# A minibinder against dihydroneopterin aldolase

The target is dihydroneopterin aldolase from Hyphomicrobiaceae.

Target sequence: MATTYSLQNILAHDASDARQRPYDRVLVRDLVLPAHIGIWSEEKGIEQRVRFTVELSVLPGAHRPGDLSSVVSYDFIIDGIREAVAAGHVLLTETLAERVAEHCLSHRRAMEVRVVVEKLDRVPGASLGCEIIRFRPHQP

Starting binder sequence: SMEKLRKLLSPKLMEAFKKLLERVNDATKKDLKEGKTAEELYQIVDKYGGAAVYNLIMNVDPELYSDEVFEAAYSELRKQVDETIKSN

Computed backbone of the complex, before any changes:
């Protein structure tokens, strides 16, 4: 009986039920930071306002009084955003989004992340950027 | 450790968890024979193991769910896979 199933089949079967269960979402919405970003020469050497929205889906904590060690904190997300911005000039909003997603998904309770990154200063009256949705990494 | 889990889990949850570990052990051996690397197997545990442990607790004895119970069970699952890999 057990010889008919792979490790992935056993664990993924049990994990698939988690999609049908409520789980928590930790939110950071509309965090605006100055960043060095863009491919154009006039964008080099200047800071632009970049807006980040992150929705991180996590396995629930117990939410018991006095048990703070289990909570996936929005500070964890904010730290990842600040690190992505601090790493120097990036060419594309997609690069910032991928860095933030990778950071967020490094948490053992993380299941899925949605990251929106928008440049606010490039075109007056418009916000320009990308949205990505990522799941826990697959095997290389 | 199993000793820690025996203090944390109800008898029915412990029985269910032991059955999961038996299936995991057998599947890990099969995957090794079929050519999966140790690294591939660790990545499978990393990807699916947390949700599998969560669902086991919530399906069998949800009142026992706590971060301590979750972390102990996940750690033991990963340890079992590691021990099976090293012994085969």
């Amino acid at each position: 009986m057990a010889t008919t199933y792979s490790l992935q089949n056993i664990l993924a079967h049990d994990a698939s039920d988690a999609r049908q269960r409520p789980y928590d979402r930790v939110l950071v919405r509309d965090l605006v930071l100055p960043a060095h970003i863009g491919i154009w020469s006039e964008e080099k050497g200047i800071e632009q306002r970049v807006r980040f929205t992150v929705e991180l889906s996590v396995l629930p904590g117990a939410h018991r009084p006095g048990d703070l060690s289990s909570v996936v904190s929005y500070d964890f997300i904010i730290d990842g955003i600040r690190e992505a911005v601090a790493a120097g000039h990036v060419l594309l909003t997609e690069t910032l989004a991928e860095r933030v997603a990778e950071h967020c998904l490094s948490h053992r309770r993380a299941m899925e992340v949605r990251v929106v990154v928008e440049k606010l200063d490039r075109v007056p009256g418009a916000s320009l950027g990308c949205e990505i949705i990522r799941f826990r990494p697959h095997q290389p | 450790s199993m000793e820690k889990l025996r203090k944390l889990l109800s008898p029915k949850l412990m029985e269910a968890f032991k059955k999961l570990l038996e299936r995991v052990n057998d599947a890990t051996k099969k995957d090794l024979k079929e050519g999966k690397t140790a690294e591939e197997l660790y990545q499978i545990v990393d990807k699916y193991g947390g949700a599998a442990v969560y669902n086991l607790i919530m399906n069998v004895d949800p009142e026992l769910y706590s971060d301590e119970v979750f972390e102990a069970a996940y750690s033991e699952l990963r340890k079992q896979v590691d021990e099976t890999i090293k012994s085969n």

Every structure and outcome here comes from computation, and none rests on a measured affinity.

## K30M + L41A

With K30M + L41A, the binder is predicted to grip the target about the same. The starting design has no reliable placement on the target. Removing a charge from its helix 2 and shortening a leucine in helix 3 does not give it one, so there are no contacts to compare. The starting design remains the parent.

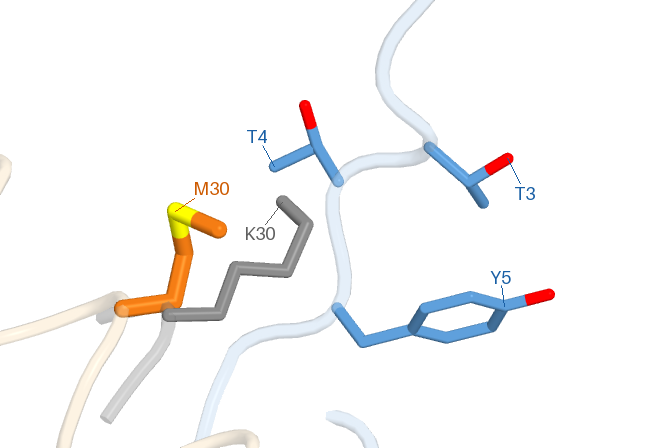
K30M near target Thr3, Thr4 and Tyr5, with the old side chain in gray, the new one in orange and target residues in blue. Each close-up shows one of several predicted models, with close polar atoms joined by dashes; the text goes by what most predictions agree on, which may be fewer bonds.

## K30N + R78K

The prediction for K30N + R78K is affinity-enhancing. The binder now settles into a defined position, with Asn30 in helix 2 against target Thr4 and Lys78 in helix 4 against target His138. Both side chains are smaller than those they replace and may fit more easily beside these target loops, though their contributions cannot be separated. This variant becomes the parent.

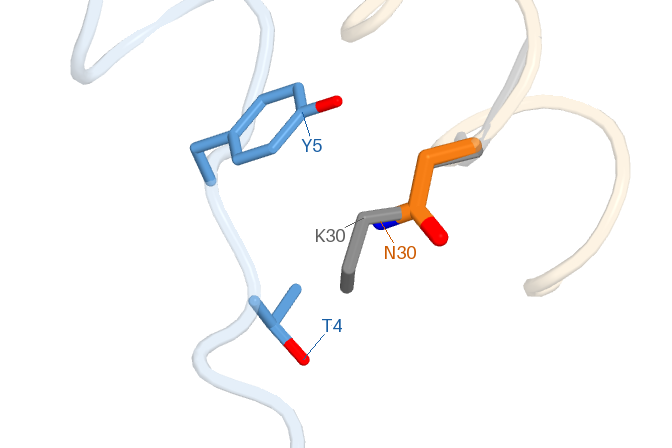
K30N with target Thr4 and Tyr5.

## Y65K + D67Q

Built from the parent, Y65K + D67Q is expected to be the weaker binder. The parent's loop residue Tyr65 only grazes target Leu59 and Pro60, but Asp67 in helix 4 forms salt bridges with target Arg108 and Arg109. Glutamine gives up that charge pairing, while lysine adds positive charge nearby. Either could explain why the variant's placement becomes uncertain, and the parent stays.

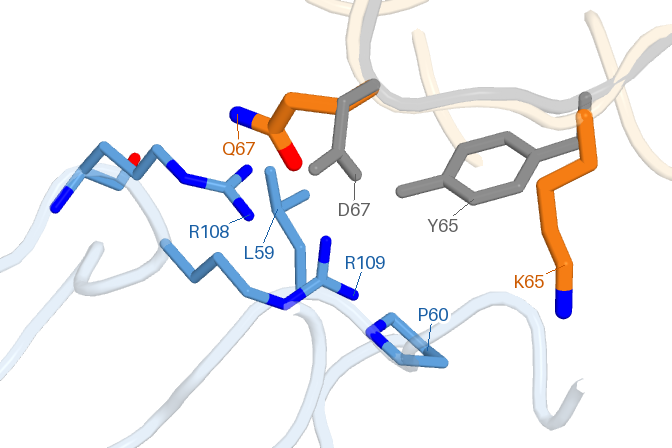
Y65K and D67Q with target Leu59, Pro60, Arg108 and Arg109.

## A52H + V53I

In the model, A52H + V53I appears to enhance binding greatly. Binder Ala52, in helix 3, simply rests on target Leu11. His52 keeps that contact, reaches target His13 and hydrogen-bonds to the backbone of Ile10 and Leu11, something a methyl group cannot do. Elsewhere, binder Asp46 gains a hydrogen bond to target His138, and Lys47 a backbone hydrogen bond to target Arg21.

Position 53 makes no lasting target contact as either valine or isoleucine, so histidine is the likelier cause, although it is not tested alone. Both replacements are carried forward.

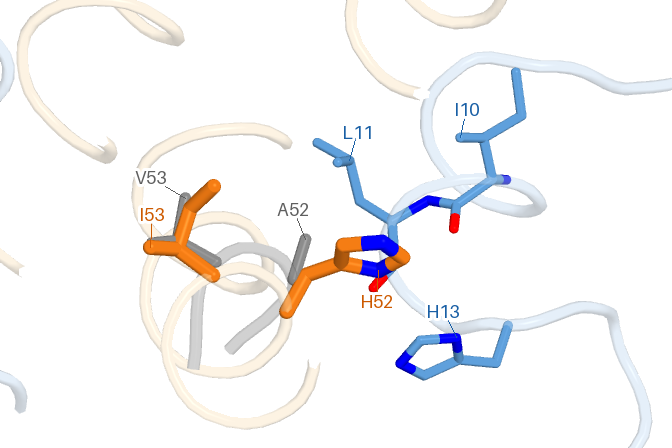
A52H and V53I with target Ile10, Leu11 and His13.

## L64N + K79E

For L64N + K79E, predicted binding deteriorates sharply. Neither the binder's loop residue Leu64 nor Lys79 in helix 4 touches the target consistently, yet the variant loses its defined position. The contacts do not explain this, and the parent is kept.

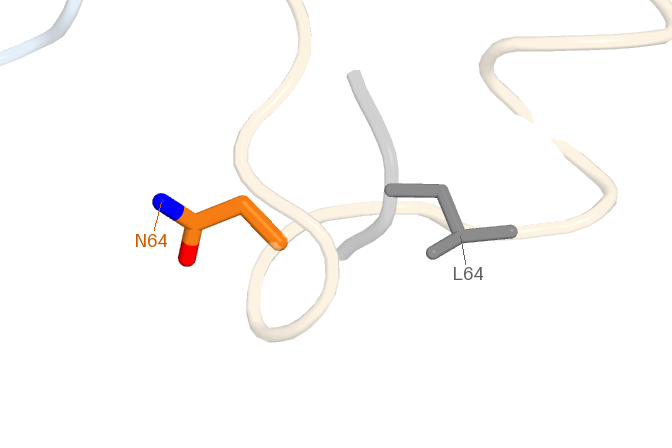
L64N, with no target residue close enough to be drawn.

## I44L + A51L + N55V

With I44L + A51L + N55V, the modelled grip is far worse, and the binder no longer docks convincingly. All three positions lie in helix 3. In the parent, Ile44 sits against target Leu7 and Gln8, Ala51 meets target Pro22 and makes a backbone hydrogen bond to Tyr23, and Asn55 hydrogen-bonds to the backbone of target Gln20. Leucine may crowd the close approach at 51, and valine cannot supply asparagine's side-chain bond. The parent stays.

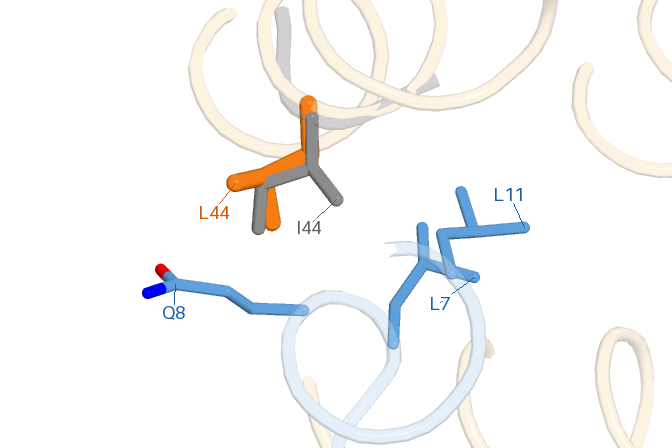
I44L with target Leu7, Gln8 and Leu11.

## T28V + H52A + T84V

T28V + H52A + T84V is computed to be strongly affinity-reducing. Binder Val28, in helix 2, engages target Leu7 more fully than threonine does, and position 84 has no steady contact either way. Ala52 still touches target Leu11 but gives up histidine's hydrogen bonds and its contact with His13.

The binder shifts. Its Tyr42 and Asp46 lose their hold on target His138, and Lys47 its bond to target Arg21. New backbone hydrogen bonds from binder Asp46 and Lys47 to target Arg136, and a salt bridge from binder Arg23 to target Asp14, apparently fail to compensate. Losing His52 is the most plausible cause, and the parent is retained.

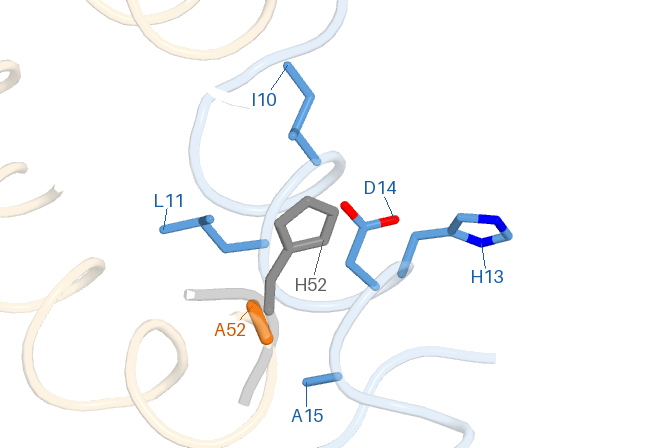
H52A with target Ile10, Leu11, His13, Asp14 and Ala15.

## H52A + N55S

Relative to the parent, H52A + N55S is predicted to be much the weaker binder, with no dependable placement. Both replacements shorten helix 3 side chains that bond to target backbone: His52 at Ile10 and Leu11, and Asn55 at Gln20. Alanine has no polar side chain, and serine may be too short to stand in for asparagine. Neither is kept.

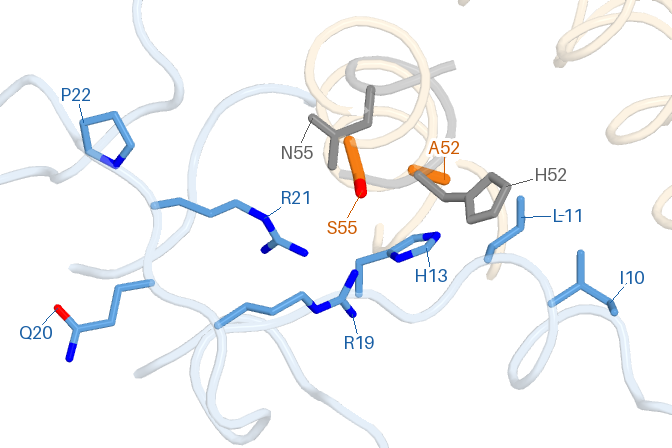
H52A and N55S with target Ile10, Leu11, His13 and Arg19 through Pro22.

## R23K + Y42Q + V45F

The model suggests that R23K + Y42Q + V45F severely impairs binding. In the parent, Arg23 in helix 2 lies against target Ile10, while in helix 3 Tyr42 leans on target His138 and Val45 just brushes target Leu7 and Leu11. Glutamine removes an aromatic partner for His138, and phenylalanine may be too large for valine's space. The variant finds no clear position, so the cause stays open and the parent stands.

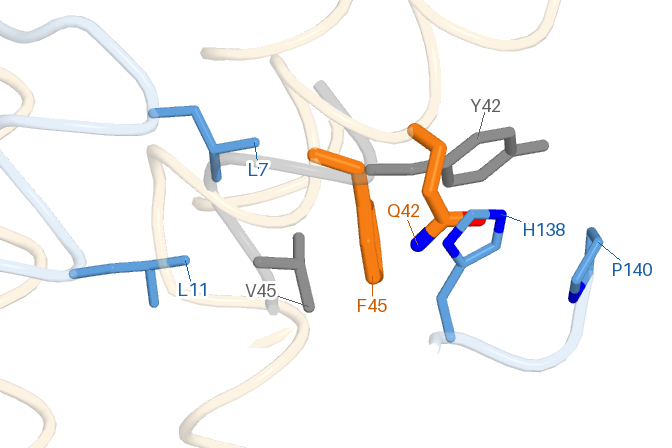
Y42Q and V45F with target Leu7, Leu11, His138 and Pro140.

## K47Y + A51S

For K47Y + A51S, binding is expected to deteriorate greatly. The parent's Lys47 lies against target Phe135 and makes a backbone hydrogen bond to Arg21, and Ala51 does likewise with target Pro22 and Tyr23. Such bonds need the chains to approach closely. A rigid ring at 47 or a hydroxyl at 51 might disturb that fit, but the variant's placement is too uncertain to tell. The parent stays.

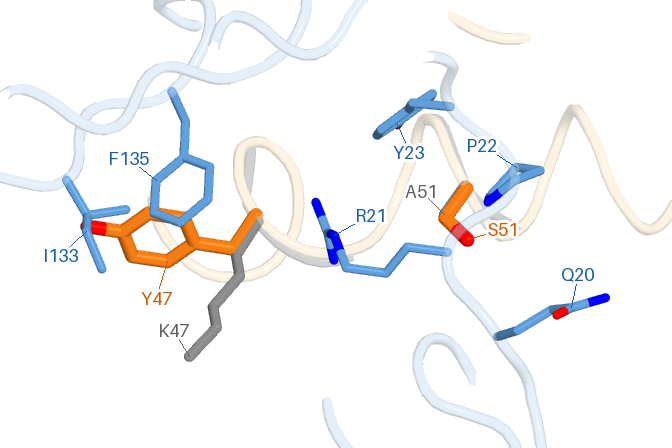
K47Y and A51S with target Gln20 through Tyr23, Ile133 and Phe135.

## Y48F + H52A

With Y48F + H52A, the predicted grip is far worse, and the docking is unresolved. The parent's Tyr48 covers Gln8, Leu11 and Ala12 on the target helix that His52 also holds. Phenylalanine keeps the ring and drops only the hydroxyl. Since H52A has already accompanied other large losses, this says little about the hydroxyl itself. Both replacements are dropped.

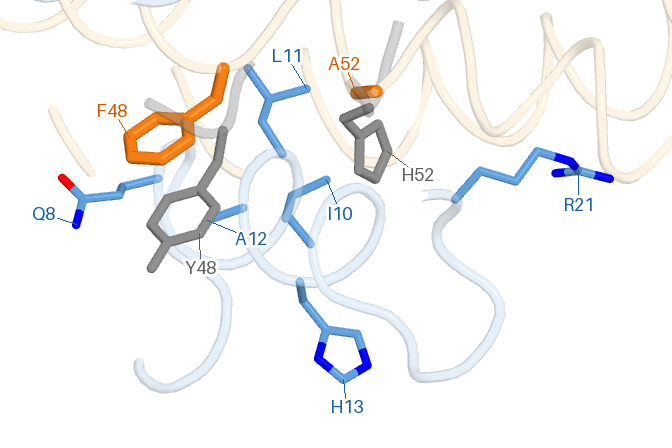
Y48F and H52A with target Gln8, Ile10 through His13 and Arg21.

## D46T + G50Y

The computed effect of D46T + G50Y is strongly affinity-reducing. Binder Asp46 hydrogen-bonds to both the side chain and the backbone of target His138, whereas Thr46 holds no steady contact. Binder Gly50 lightly touches target Tyr23 and Met111, and Tyr50 instead meets Leu59 as the binder moves.

Binder Ala27 and Leu77 pick up target Ile10 and Leu11, respectively, but the backbone bonds to target Arg21 and Tyr23 disappear, as does the contact of binder Phe70 with target Met111. The tyrosine may wedge helix 3 out of place just as it loses its tie to His138. The parent is kept.

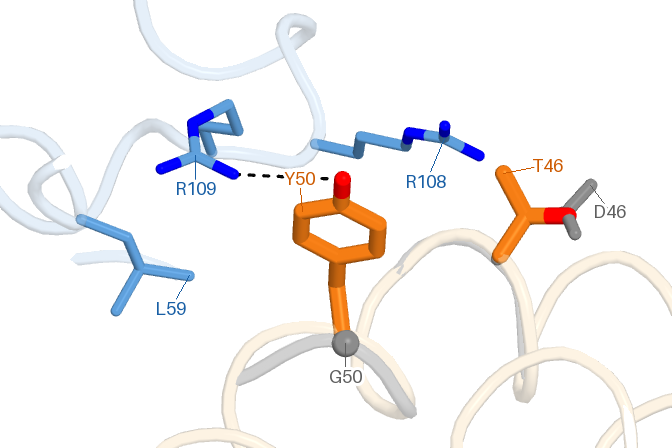
D46T and G50Y with target Leu59, Arg108 and Arg109.

## A27N + Y48W

Against the parent, A27N + Y48W is modelled as a far weaker binder, without a trustworthy position. Binder Ala27, in helix 2, fits against target Ser6 and Leu7, and Tyr48 against target Gln8, Leu11 and Ala12. Both replacements add bulk along this stretch, and asparagine also brings a polar group toward Leu7. Crowding is a reasonable guess, and the parent stays.

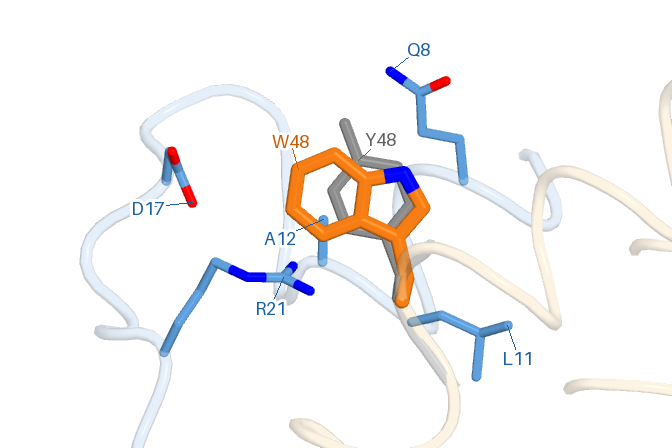
Y48W with target Gln8, Leu11, Ala12, Asp17 and Arg21.

## Y42Q + Y48V

In the prediction, Y42Q + Y48V appears to impair binding badly, leaving the placement in doubt. Helix 3 loses the ring against target His138 and the ring across target Gln8, Leu11 and Ala12. Valine probably cannot cover that surface. With tryptophan also faring poorly, position 48 may need a particular shape, though it never changes alone. The parent keeps both tyrosines.

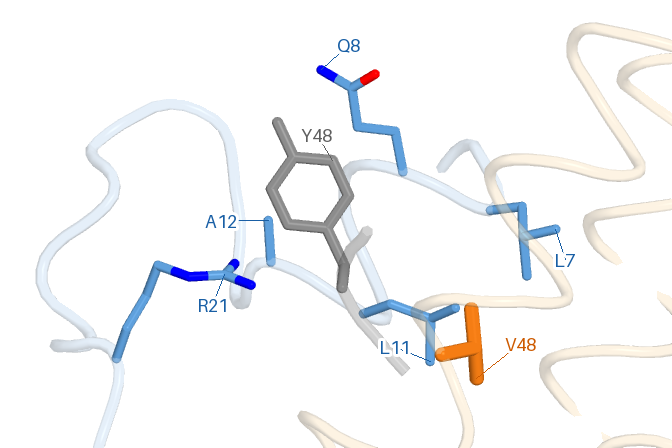
Y48V with target Leu7, Gln8, Leu11, Ala12 and Arg21.

## I44L + A51F + Y65L

For I44L + A51F + Y65L, modelled binding deteriorates steeply, and no firm docking emerges. Binder Tyr65 only skims target Leu59, and leucine at 44 changes the branching against target Leu7 and Gln8. The greatest added bulk is at 51, where alanine sits close to target Pro22 and Tyr23. Leucine, serine and phenylalanine there all accompany large losses, which suggests a tight site, although both bulky replacements come with I44L. The parent stays.

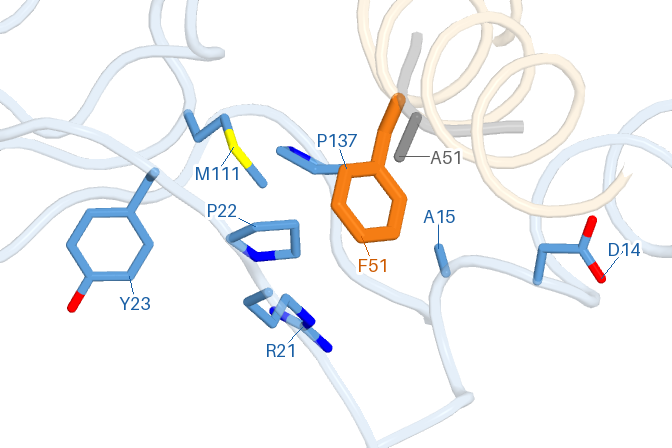
A51F with nearby target residues, including Arg21, Pro22, Tyr23 and Met111.

## T28V + L64N + K79E

With T28V + L64N + K79E, the binder is predicted to grip the target better. Thr28 makes only glancing contact with target Leu7, whereas Val28, with a methyl in place of the hydroxyl, nestles against it. Binder Ala51 also gains packing against target Tyr23, and Asn55 against target Pro22. Asn64 and Glu79 make no lasting target contact.

L64N + K79E alone fares far worse on this same parent, so T28V makes the difference here, plausibly through a better hydrophobic match. Its earlier poor showing probably reflects the accompanying loss of His52. All three replacements enter the new parent.

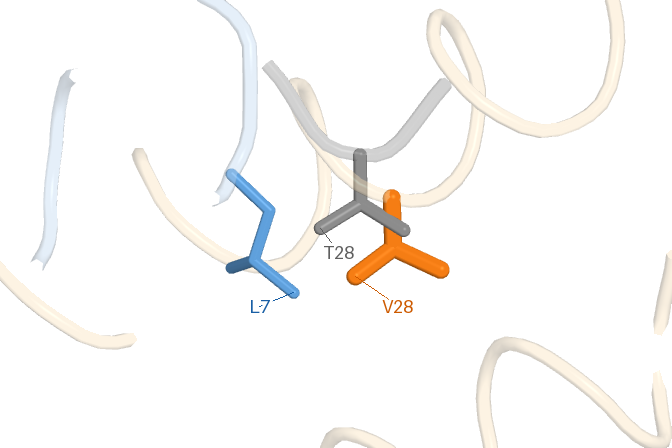
T28V with target Leu7.

## D26E + G50P + L77M

D26E + G50P + L77M is predicted to be strongly affinity-reducing, and the binder's position becomes uncertain. The parent's contacts here are all light: Asp26 with target Thr4, Gly50 with target Tyr23 and Met111, and Leu77 with target Leu11. Proline is the main suspect, since it adds bulk and cannot donate the backbone hydrogen bond needed within helix 3. The parent is retained.

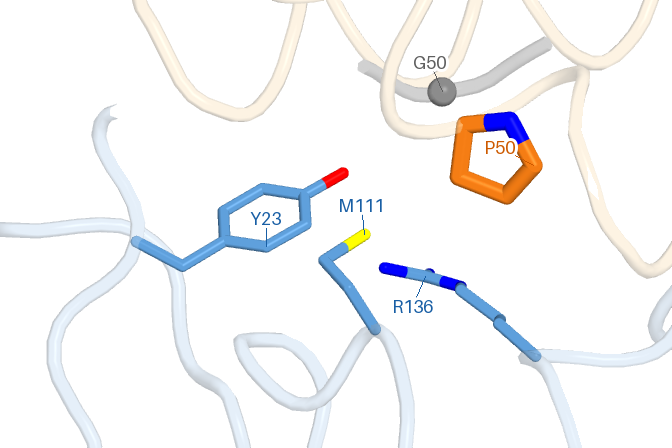
G50P with target Tyr23, Met111 and Arg136.

## D26T + G50I + H52F

Compared with the parent, D26T + G50I + H52F is expected to be much the weaker binder, and it does not dock reliably. Binder Asp26 has little contact with target Thr4 to lose. Phenylalanine keeps a ring at 52 but cannot hydrogen-bond to the backbone of target Ile10 and Leu11. Isoleucine at 50, like tyrosine and proline, may need more room than exists beside target Tyr23 and Met111. The parent stays.

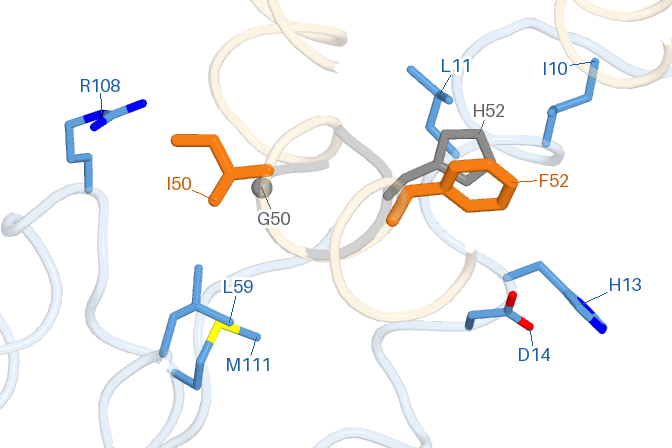
G50I and H52F with nearby target residues, including Ile10, Leu11, His13 and Met111.

## The best design and what the target wants

The best design carries T28V + K30N + A52H + V53I + L64N + R78K + K79E. It is predicted to bind far better than the starting design, with a well-defined interface.

Final binder sequence: SMEKLRKLLSPKLMEAFKKLLERVNDAVKNDLKEGKTAEELYQIVDKYGGAHIYNLIMNVDPENYSDEVFEAAYSELKEQVDETIKSN

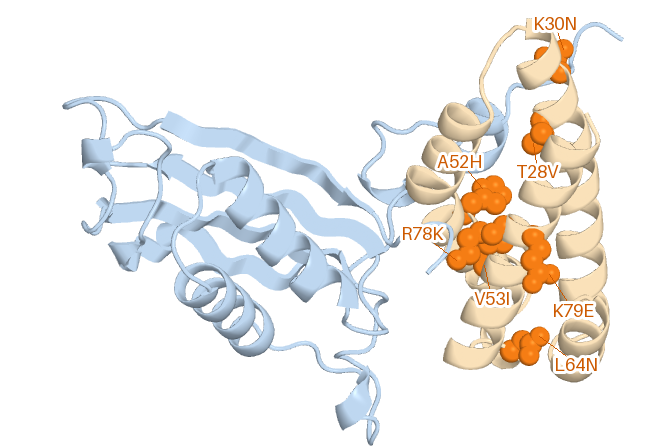
The final complex, with the target in pale blue, the binder in pale orange and side chains that differ from the start as orange spheres.

The predictions favor a close, largely nonpolar fit along the target helix from Leu7 to Ala12. Binder Val24, Ala27, Val28, Leu41 and Ile44 surround Leu7, and Tyr48 covers Gln8, Leu11 and Ala12. At 52, they favor a side chain that can both pack and hydrogen-bond to the target backbone, as histidine does.

In the middle of helix 3, small Gly50 and Ala51 appear to allow the backbone hydrogen bonds from Lys47 and Ala51 to target Arg21 and Tyr23. Target His138 is met by binder Tyr42, Lys78 and the hydrogen-bonding Asp46. From helix 4, aromatic Phe70 and Tyr74 cover target Met111, while acidic Asp67 pairs with target Arg108 and Arg109, and Glu71 with Arg136.

The predictions disfavor bulk at 50 and 51, proline within helix 3, and the loss of His52, either tyrosine at 42 and 48, or either aspartate at 46 and 67. Because these replacements come in combinations, each individual preference remains an inference.